# Side-chain edits in a minibinder against a CinA family protein

## The starting design

The starting design was a 63-residue helical minibinder directed at a CinA family protein from Lachnospiraceae, and the model could not settle on where it sat on that target. All structures and changes in binding described here were computed, and none was measured.

Target sequence, possibly a single domain of the protein: MQQADVLASLLIKGHITVTTAESATAGMIASLLADTPGMSECMGEAYVTYSEDAKKKLLGVKQETLDKYTVYSHEVAAEMAEGARKASGADLALSVTGVAGPGGGTSECPVGTCYVGASYKGNVITRKYVFSGDRRSVRRKAARMAITLGIAIILDEKEKI

Starting binder sequence: RDGYVVKLGEKLQLELDRVLEKGDKKEVKKLLKKWKKLFKKEKDKEAKEMIRIMIRVLKVAFN

Here is the predicted structure of the unmutated complex.
Amino acid sequence: MQQADVLASLLIKGHITVTTAESATAGMIASLLADTPGMSECMGEAYVTYSEDAKKKLLGVKQETLDKYTVYSHEVAAEMAEGARKASGADLALSVTGVAGPGGGTSECPVGTCYVGASYKGNVITRKYVFSGDRRSVRRKAARMAITLGIAIILDEKEKI
Amino acid sequence: RDGYVVKLGEKLQLELDRVLEKGDKKEVKKLLKKWKKLFKKEKDKEAKEMIRIMIRVLKVAFN
């Protein structure tokens, strides 16, 4: 049983549709969700946006946001998730932007830094993580964490708990 | 605070991955008890919320 199966069960039982906005994970979130039978009813499309131009073109990420906060930021992760939700019409969108390595890190944004977002019914949450491990491990951990965030935002009853 | 919550999240995820792979109900019950204790002791709002969510995930996964 994987976190993807848990999220998929919530989506199927709740008739909740999902999309993804993926950079470094390159479709891994969507792939993990697709492993659960019945997900074809919940997931119509997903977006792989490796370039900043793709993020703007497909998801409506603003150039101003990229300039001000960089591509590795809470703000870009939020706009990726919101943009994917709006473009697809899905109820839930999950996003990841980050530095999987081995290169591309800085002292302020080291290799392993990933910003994960979820957008659901007008709420957007993001989290920053710095995962350890090689490029494949970072990508896998980021994808799993995005799925966990998706579970969280669905279970949230607007501060009732 | 970001560093603490991030490290906690990674730790909880690794523990979850281990029990999900094995599927041993005894290990799941042990982990659930451990996380419930951690939840009660935790004072950081963001960390407490993460623990709460992981407890819910664990329960749903093995229900």

Each variant was built on the best design up to that point, called the reference, and was compared with it.

## E46K

E46K reversed a charge in the binder's third helix, where the glutamate had no contacts that could be assigned. Predicted affinity was essentially unchanged. The variant's placement was as uncertain as before, and the starting design remained the reference.

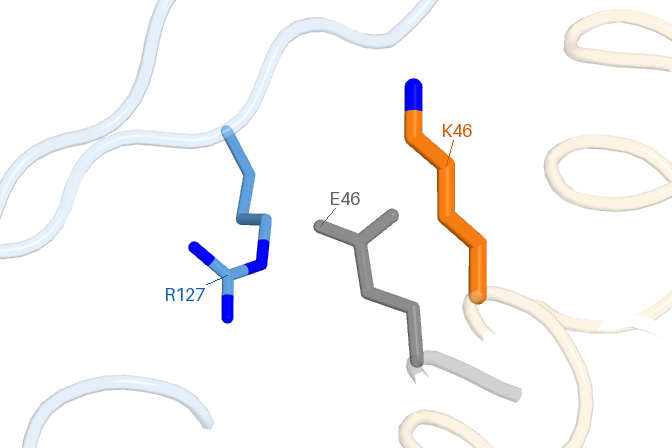
E46K is shown near target R127, with the old side chain in gray, the new one in orange and the target in blue. In every panel, a dashed line is a polar contact in that particular model; the text counts only contacts that most of the models share.

## M54Q

M54Q put a polar amide in place of a third-helix methionine whose partners were likewise unknown. The prediction showed no real difference. With neither design reliably docked, this said little about what the position needed, and the edit was not kept.

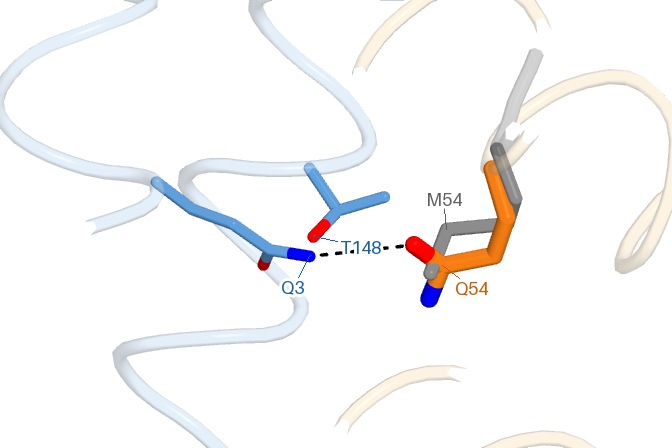
M54Q is shown with target Q3 and T148.

## E10A

In the binder's first helix, E10A shortened a glutamate, also without defined contacts, to a methyl group. Predicted affinity increased, and the variant became the reference. The binder now had a definite pose, with A10 resting against target F131. A long, charged side chain had probably obstructed close approach to this aromatic ring.

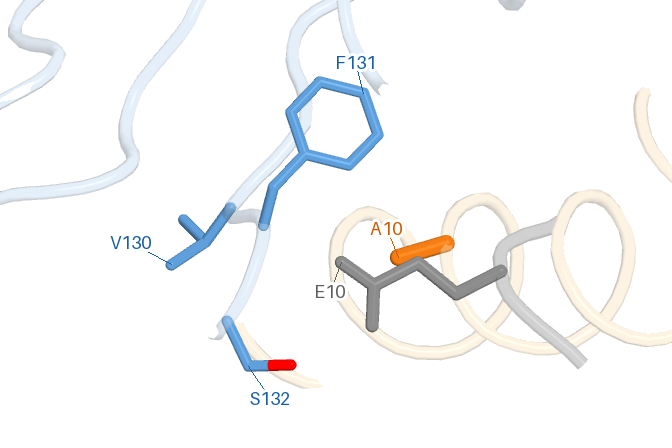
E10A is shown with target V130, F131 and S132.

## R56M + V57L

These edits changed neighbors in the third helix. Binder R56 had formed salt bridges with target D156 and E159, lain against L155 and E159, and hydrogen-bonded to the L155 backbone, while binder V57 had touched target T148 and I151. The pair was predicted to weaken binding greatly, and the pose became uncertain. Either the lost charge or crowding by leucine could have been responsible, since the edits came together.

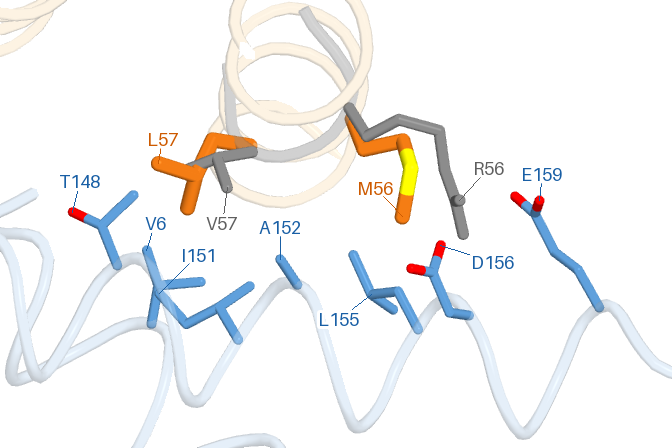
R56M + V57L is shown with target V6, T148, I151, A152, L155, D156 and E159.

## E21A

E21A removed a first-helix carboxylate from a residue that only grazed target M1. The variant came out behind in the prediction and could not be placed reliably. So faint a contact did not explain the loss.

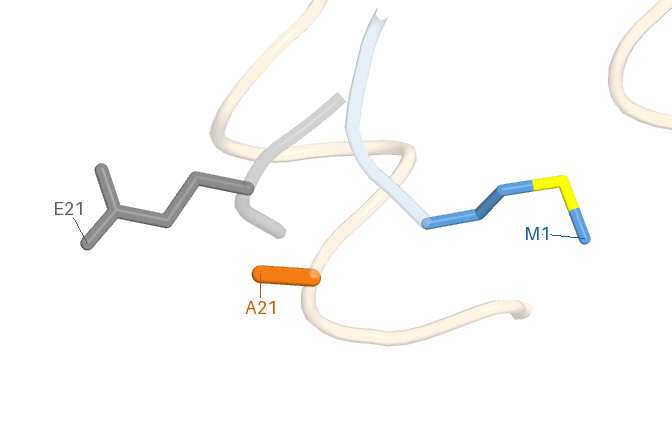
E21A is shown with target M1.

## R56E

R56E made an acid of the binder arginine that paired with target D156 and E159 and leaned on L155. Predicted affinity fell sharply, and no dependable pose remained. The likely cause was that attraction to the target's acidic patch had turned into repulsion.

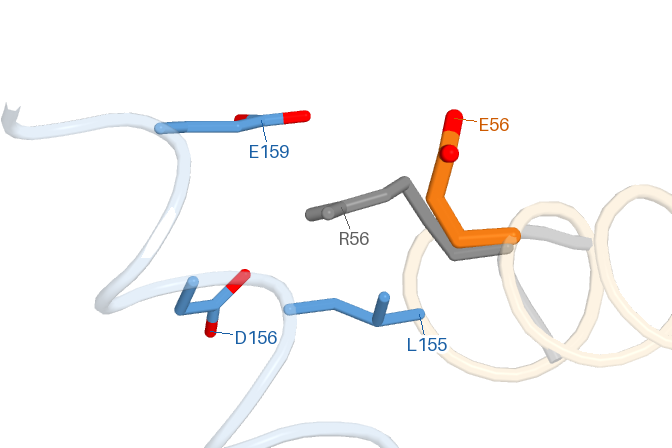
R56E, laid onto the reference pose, is shown with target L155, D156 and E159.

## F62T

Near the end of the third helix, F62T replaced a ring that lay against target M1 with a small polar group. Predicted affinity held about level, and the reference stood. T62 had no consistent partner and binder L20 also lost touch with target M1, while binder M50 gained contact with target R127. Packing around M1 appeared dispensable, or at least easily offset.

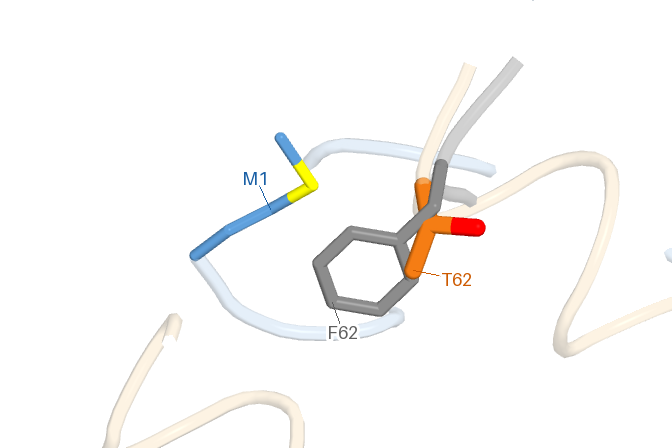
F62T is shown with target M1.

## G9V

G9V added a branched side chain in the first helix, where glycine had brushed target Y129 and M145. The edit was expected to hurt binding, and the model lost confidence in the placement. The helix may have passed too close to the target here to admit valine.

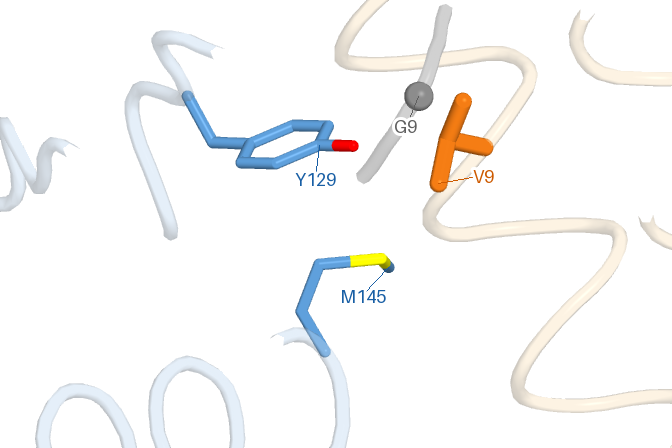
G9V is shown with target Y129 and M145.

## R56W

R56W offered a large aromatic ring in place of the binder arginine that contacted target L155, D156 and E159. This variant came out far behind in the prediction, without a settled pose. Tryptophan could in principle cover a leucine but cannot form salt bridges. Every replacement so far had removed the positive charge, which suggested that the charge mattered.

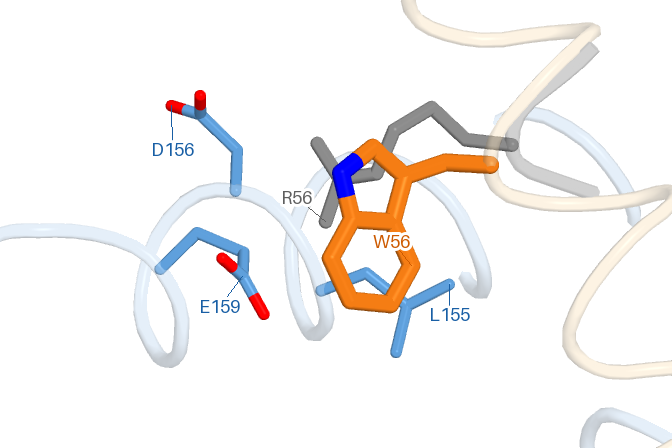
R56W is shown with target L155, D156 and E159.

## R52K

R52K exchanged one basic residue for another in the third helix, where the arginine formed a salt bridge with target D156. Predicted affinity decreased, and the docking became doubtful. Charge alone was apparently insufficient at this position, perhaps because the bridge relied on arginine's longer reach and broad guanidinium group.

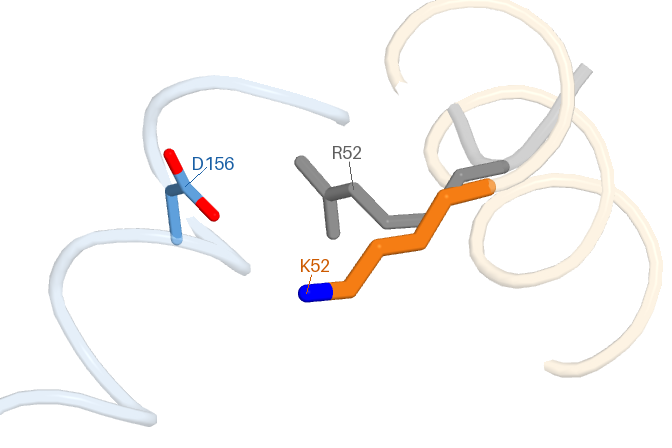
R52K is shown with target D156.

## G9D

G9D introduced a short acidic side chain at the binder glycine that lightly touched target Y129 and M145. It was predicted to weaken binding, and the variant had no trustworthy pose. Since a nonpolar and a charged replacement had both lost ground, lack of room was the simplest explanation.

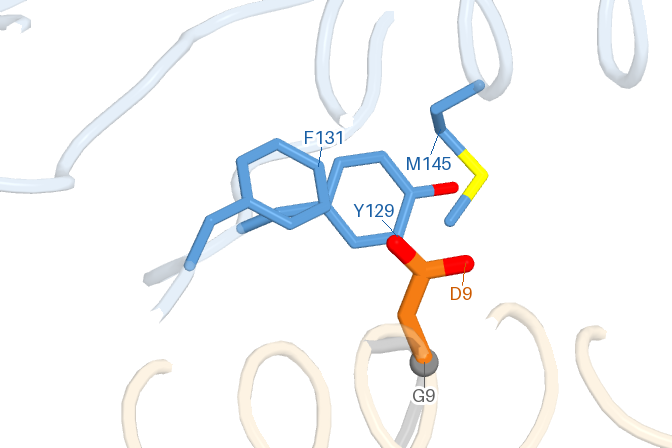
G9D, laid onto the reference pose, is shown with target Y129, F131 and M145.

## L20E

L20E placed a charge in the first helix, where leucine had nestled against target M1 and Q3 and shared a backbone hydrogen bond with M1. The prediction was about even, so the edit was not adopted.

E20 instead touched target Q2, hydrogen-bonded to the Q3 backbone and formed a salt bridge with R144. Binder Q13 gained a hydrogen bond to target Q3, and both it and binder D17 came to rest on target R144. The new interactions seemed to compensate for those given up.

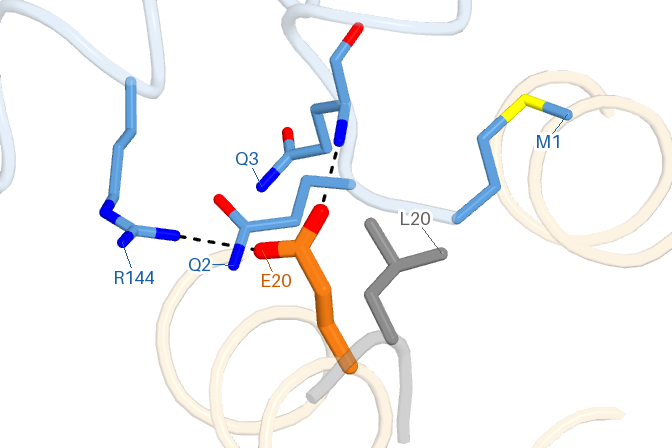
L20E is shown with target M1, Q2, Q3 and R144.

## V60I

V60I added one carbon to a third-helix valine that sat against target L155. Predicted affinity fell, and the binder's position was no longer well defined. The old contact offered no clear explanation, although isoleucine's branched shape may have put the extra bulk in an awkward place.

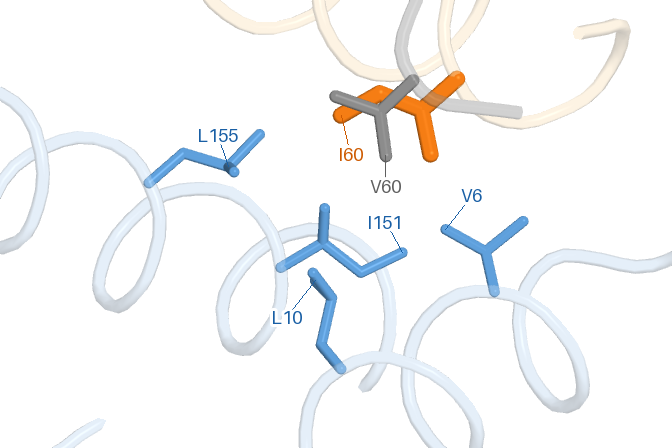
V60I is shown with target V6, L10, I151 and L155.

## M54L

M54L substituted leucine for the binder methionine, which in this reference lay against target T148. A large decrease in affinity was predicted, along with loss of a reliable pose. The site may have needed a slender, flexible chain. Unbranched glutamine had made no difference earlier, though in a design that had no defined pose to lose.

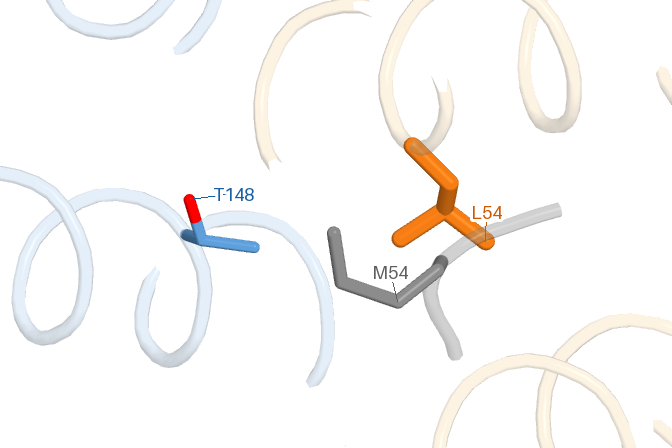
M54L is shown with target T148.

## L20A

L20A trimmed the binder leucine that contacted target M1 and Q3. The edit was expected to hurt binding severely, and the model could not dock the variant with confidence. Given that glutamate had been tolerated, the position probably needed enough length to reach the target, whether through nonpolar or polar contacts.

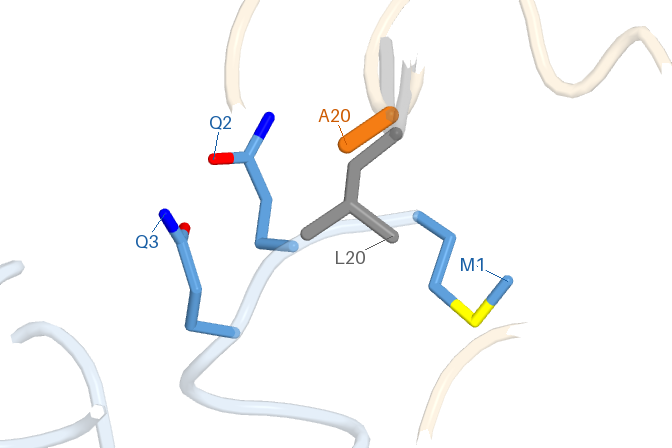
L20A, laid onto the reference pose, is shown with target M1, Q2 and Q3.

## V60Y

V60Y put an aromatic side chain where the binder's valine touched target L155. Predicted affinity rose substantially, and this variant, which retained E10A, became the reference.

Y60 kept the contact with L155 and extended to target V6 and L10. Elsewhere, binder E46 gained a salt bridge and a backbone hydrogen bond with target R127, against which binder M50 also settled. The long, flat ring probably spanned a hydrophobic patch that neither valine nor isoleucine could cover.

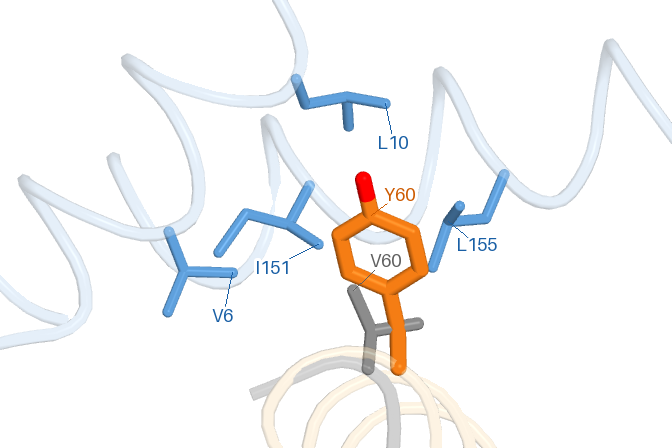
V60Y is shown with target V6, L10, I151 and L155.

## D17T + R56K

These edits fell in the first and third helices. Binder D17 had a hydrogen bond to target Q3 and a salt bridge with R144. Binder R56 still bridged target D156 and E159, touched L155 and E159, and bonded to the L155 backbone. Together the edits were predicted to strengthen binding, and both were carried into the new reference.

T17 kept the bond to Q3 but not the salt bridge, while binder Q13 gained hydrogen bonds to target Q3 and the R144 backbone. K56 lost the backbone bond but lay against L155 and D156 and preserved the bridges to D156 and E159, consistent with a need for positive charge. Neither edit was tried alone, so the gain could not be assigned to either.

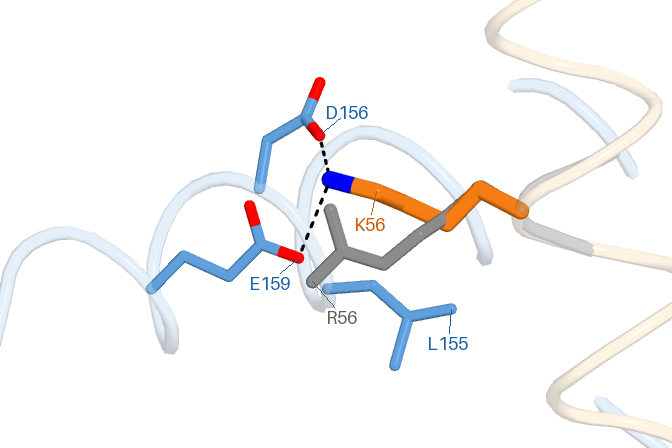
R56K is shown with target L155, D156 and E159.

## A10G

A10G removed the binder methyl group that rested on target F131. Predicted affinity barely moved, and alanine was retained. G10 only skimmed target F131 and M145, while binder Q13 gained contact with target R144. The earlier benefit of E10A had therefore probably come more from removing glutamate than from alanine's own packing.

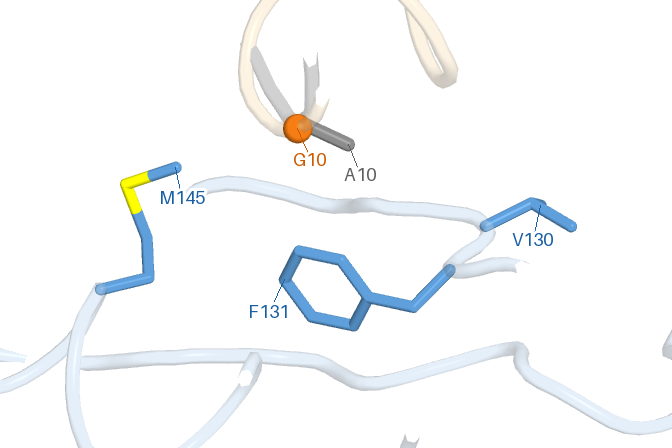
A10G is shown with target V130, F131 and M145.

## M50Q

M50Q made a polar residue of the third-helix methionine that lay against target R127, Y129 and M145. The variant came out level in the prediction, leaving the reference in place. Q50 lost M145 but stayed against R127 and Y129 and hydrogen-bonded to both, apparently trading nonpolar contact for polar bonds of similar value.

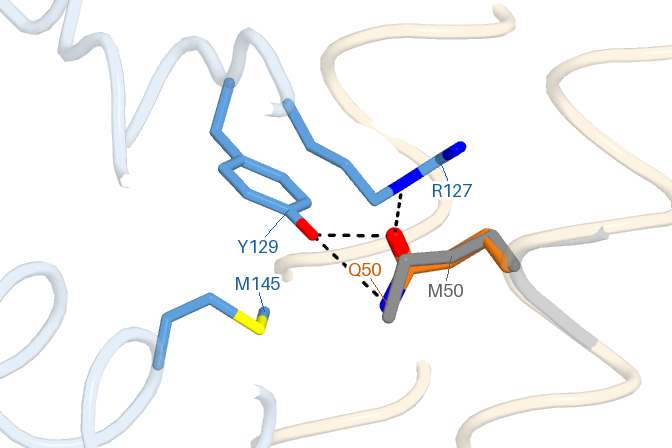
M50Q is shown with target R127, Y129 and M145.

## The resulting design

The best design carried E10A + D17T + R56K + V60Y. It came out far ahead of the start in the prediction and had a confidently modelled interface.

Final binder sequence: RDGYVVKLGAKLQLELTRVLEKGDKKEVKKLLKKWKKLFKKEKDKEAKEMIRIMIKVLKYAFN

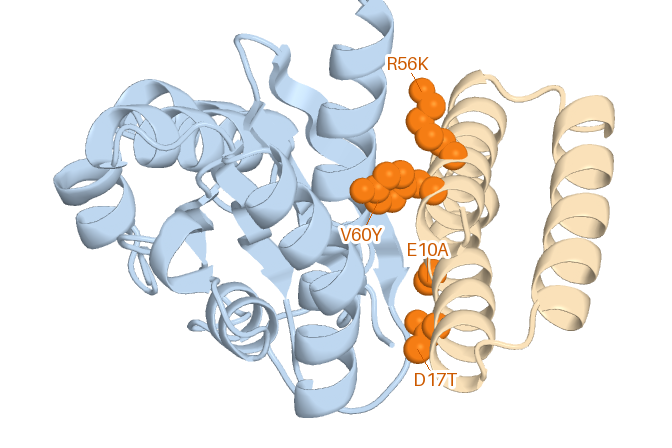
The final complex is shown with the target in pale blue, the binder in pale orange and the side chains that differ from the start as orange spheres.

## What the predictions favored against this target

The modelled interface was carried by the binder's first and third helices. In the first, binder V6 lay along target K128 to V130 and shared a backbone hydrogen bond with V130, while binder Q13 and T17 hydrogen-bonded to target Q3. The predictions favored very small residues facing target Y129, F131 and M145: glycine at binder position 9, and alanine or glycine at 10. Position 20 needed reach toward the target's N-terminus, which leucine or glutamate supplied, and glutamate was preferred to alanine at 21.

In the third helix, binder I53, M54 and V57 covered the target surface formed by T148, L149, I151 and A152. The largest predicted gain came from tyrosine at binder position 60, spanning target V6, L10 and L155. The acidic patch of target D156 and E159 favored positive partners, with arginine at binder position 52 and lysine or arginine at 56. Binder positions 50 and 62 tolerated the polar replacements tried.

The predictions argued against added bulk at binder position 9, glutamate at 10, alanine at 20, lysine at 52, leucine at 54, isoleucine at 60, and loss of the positive charge at 56.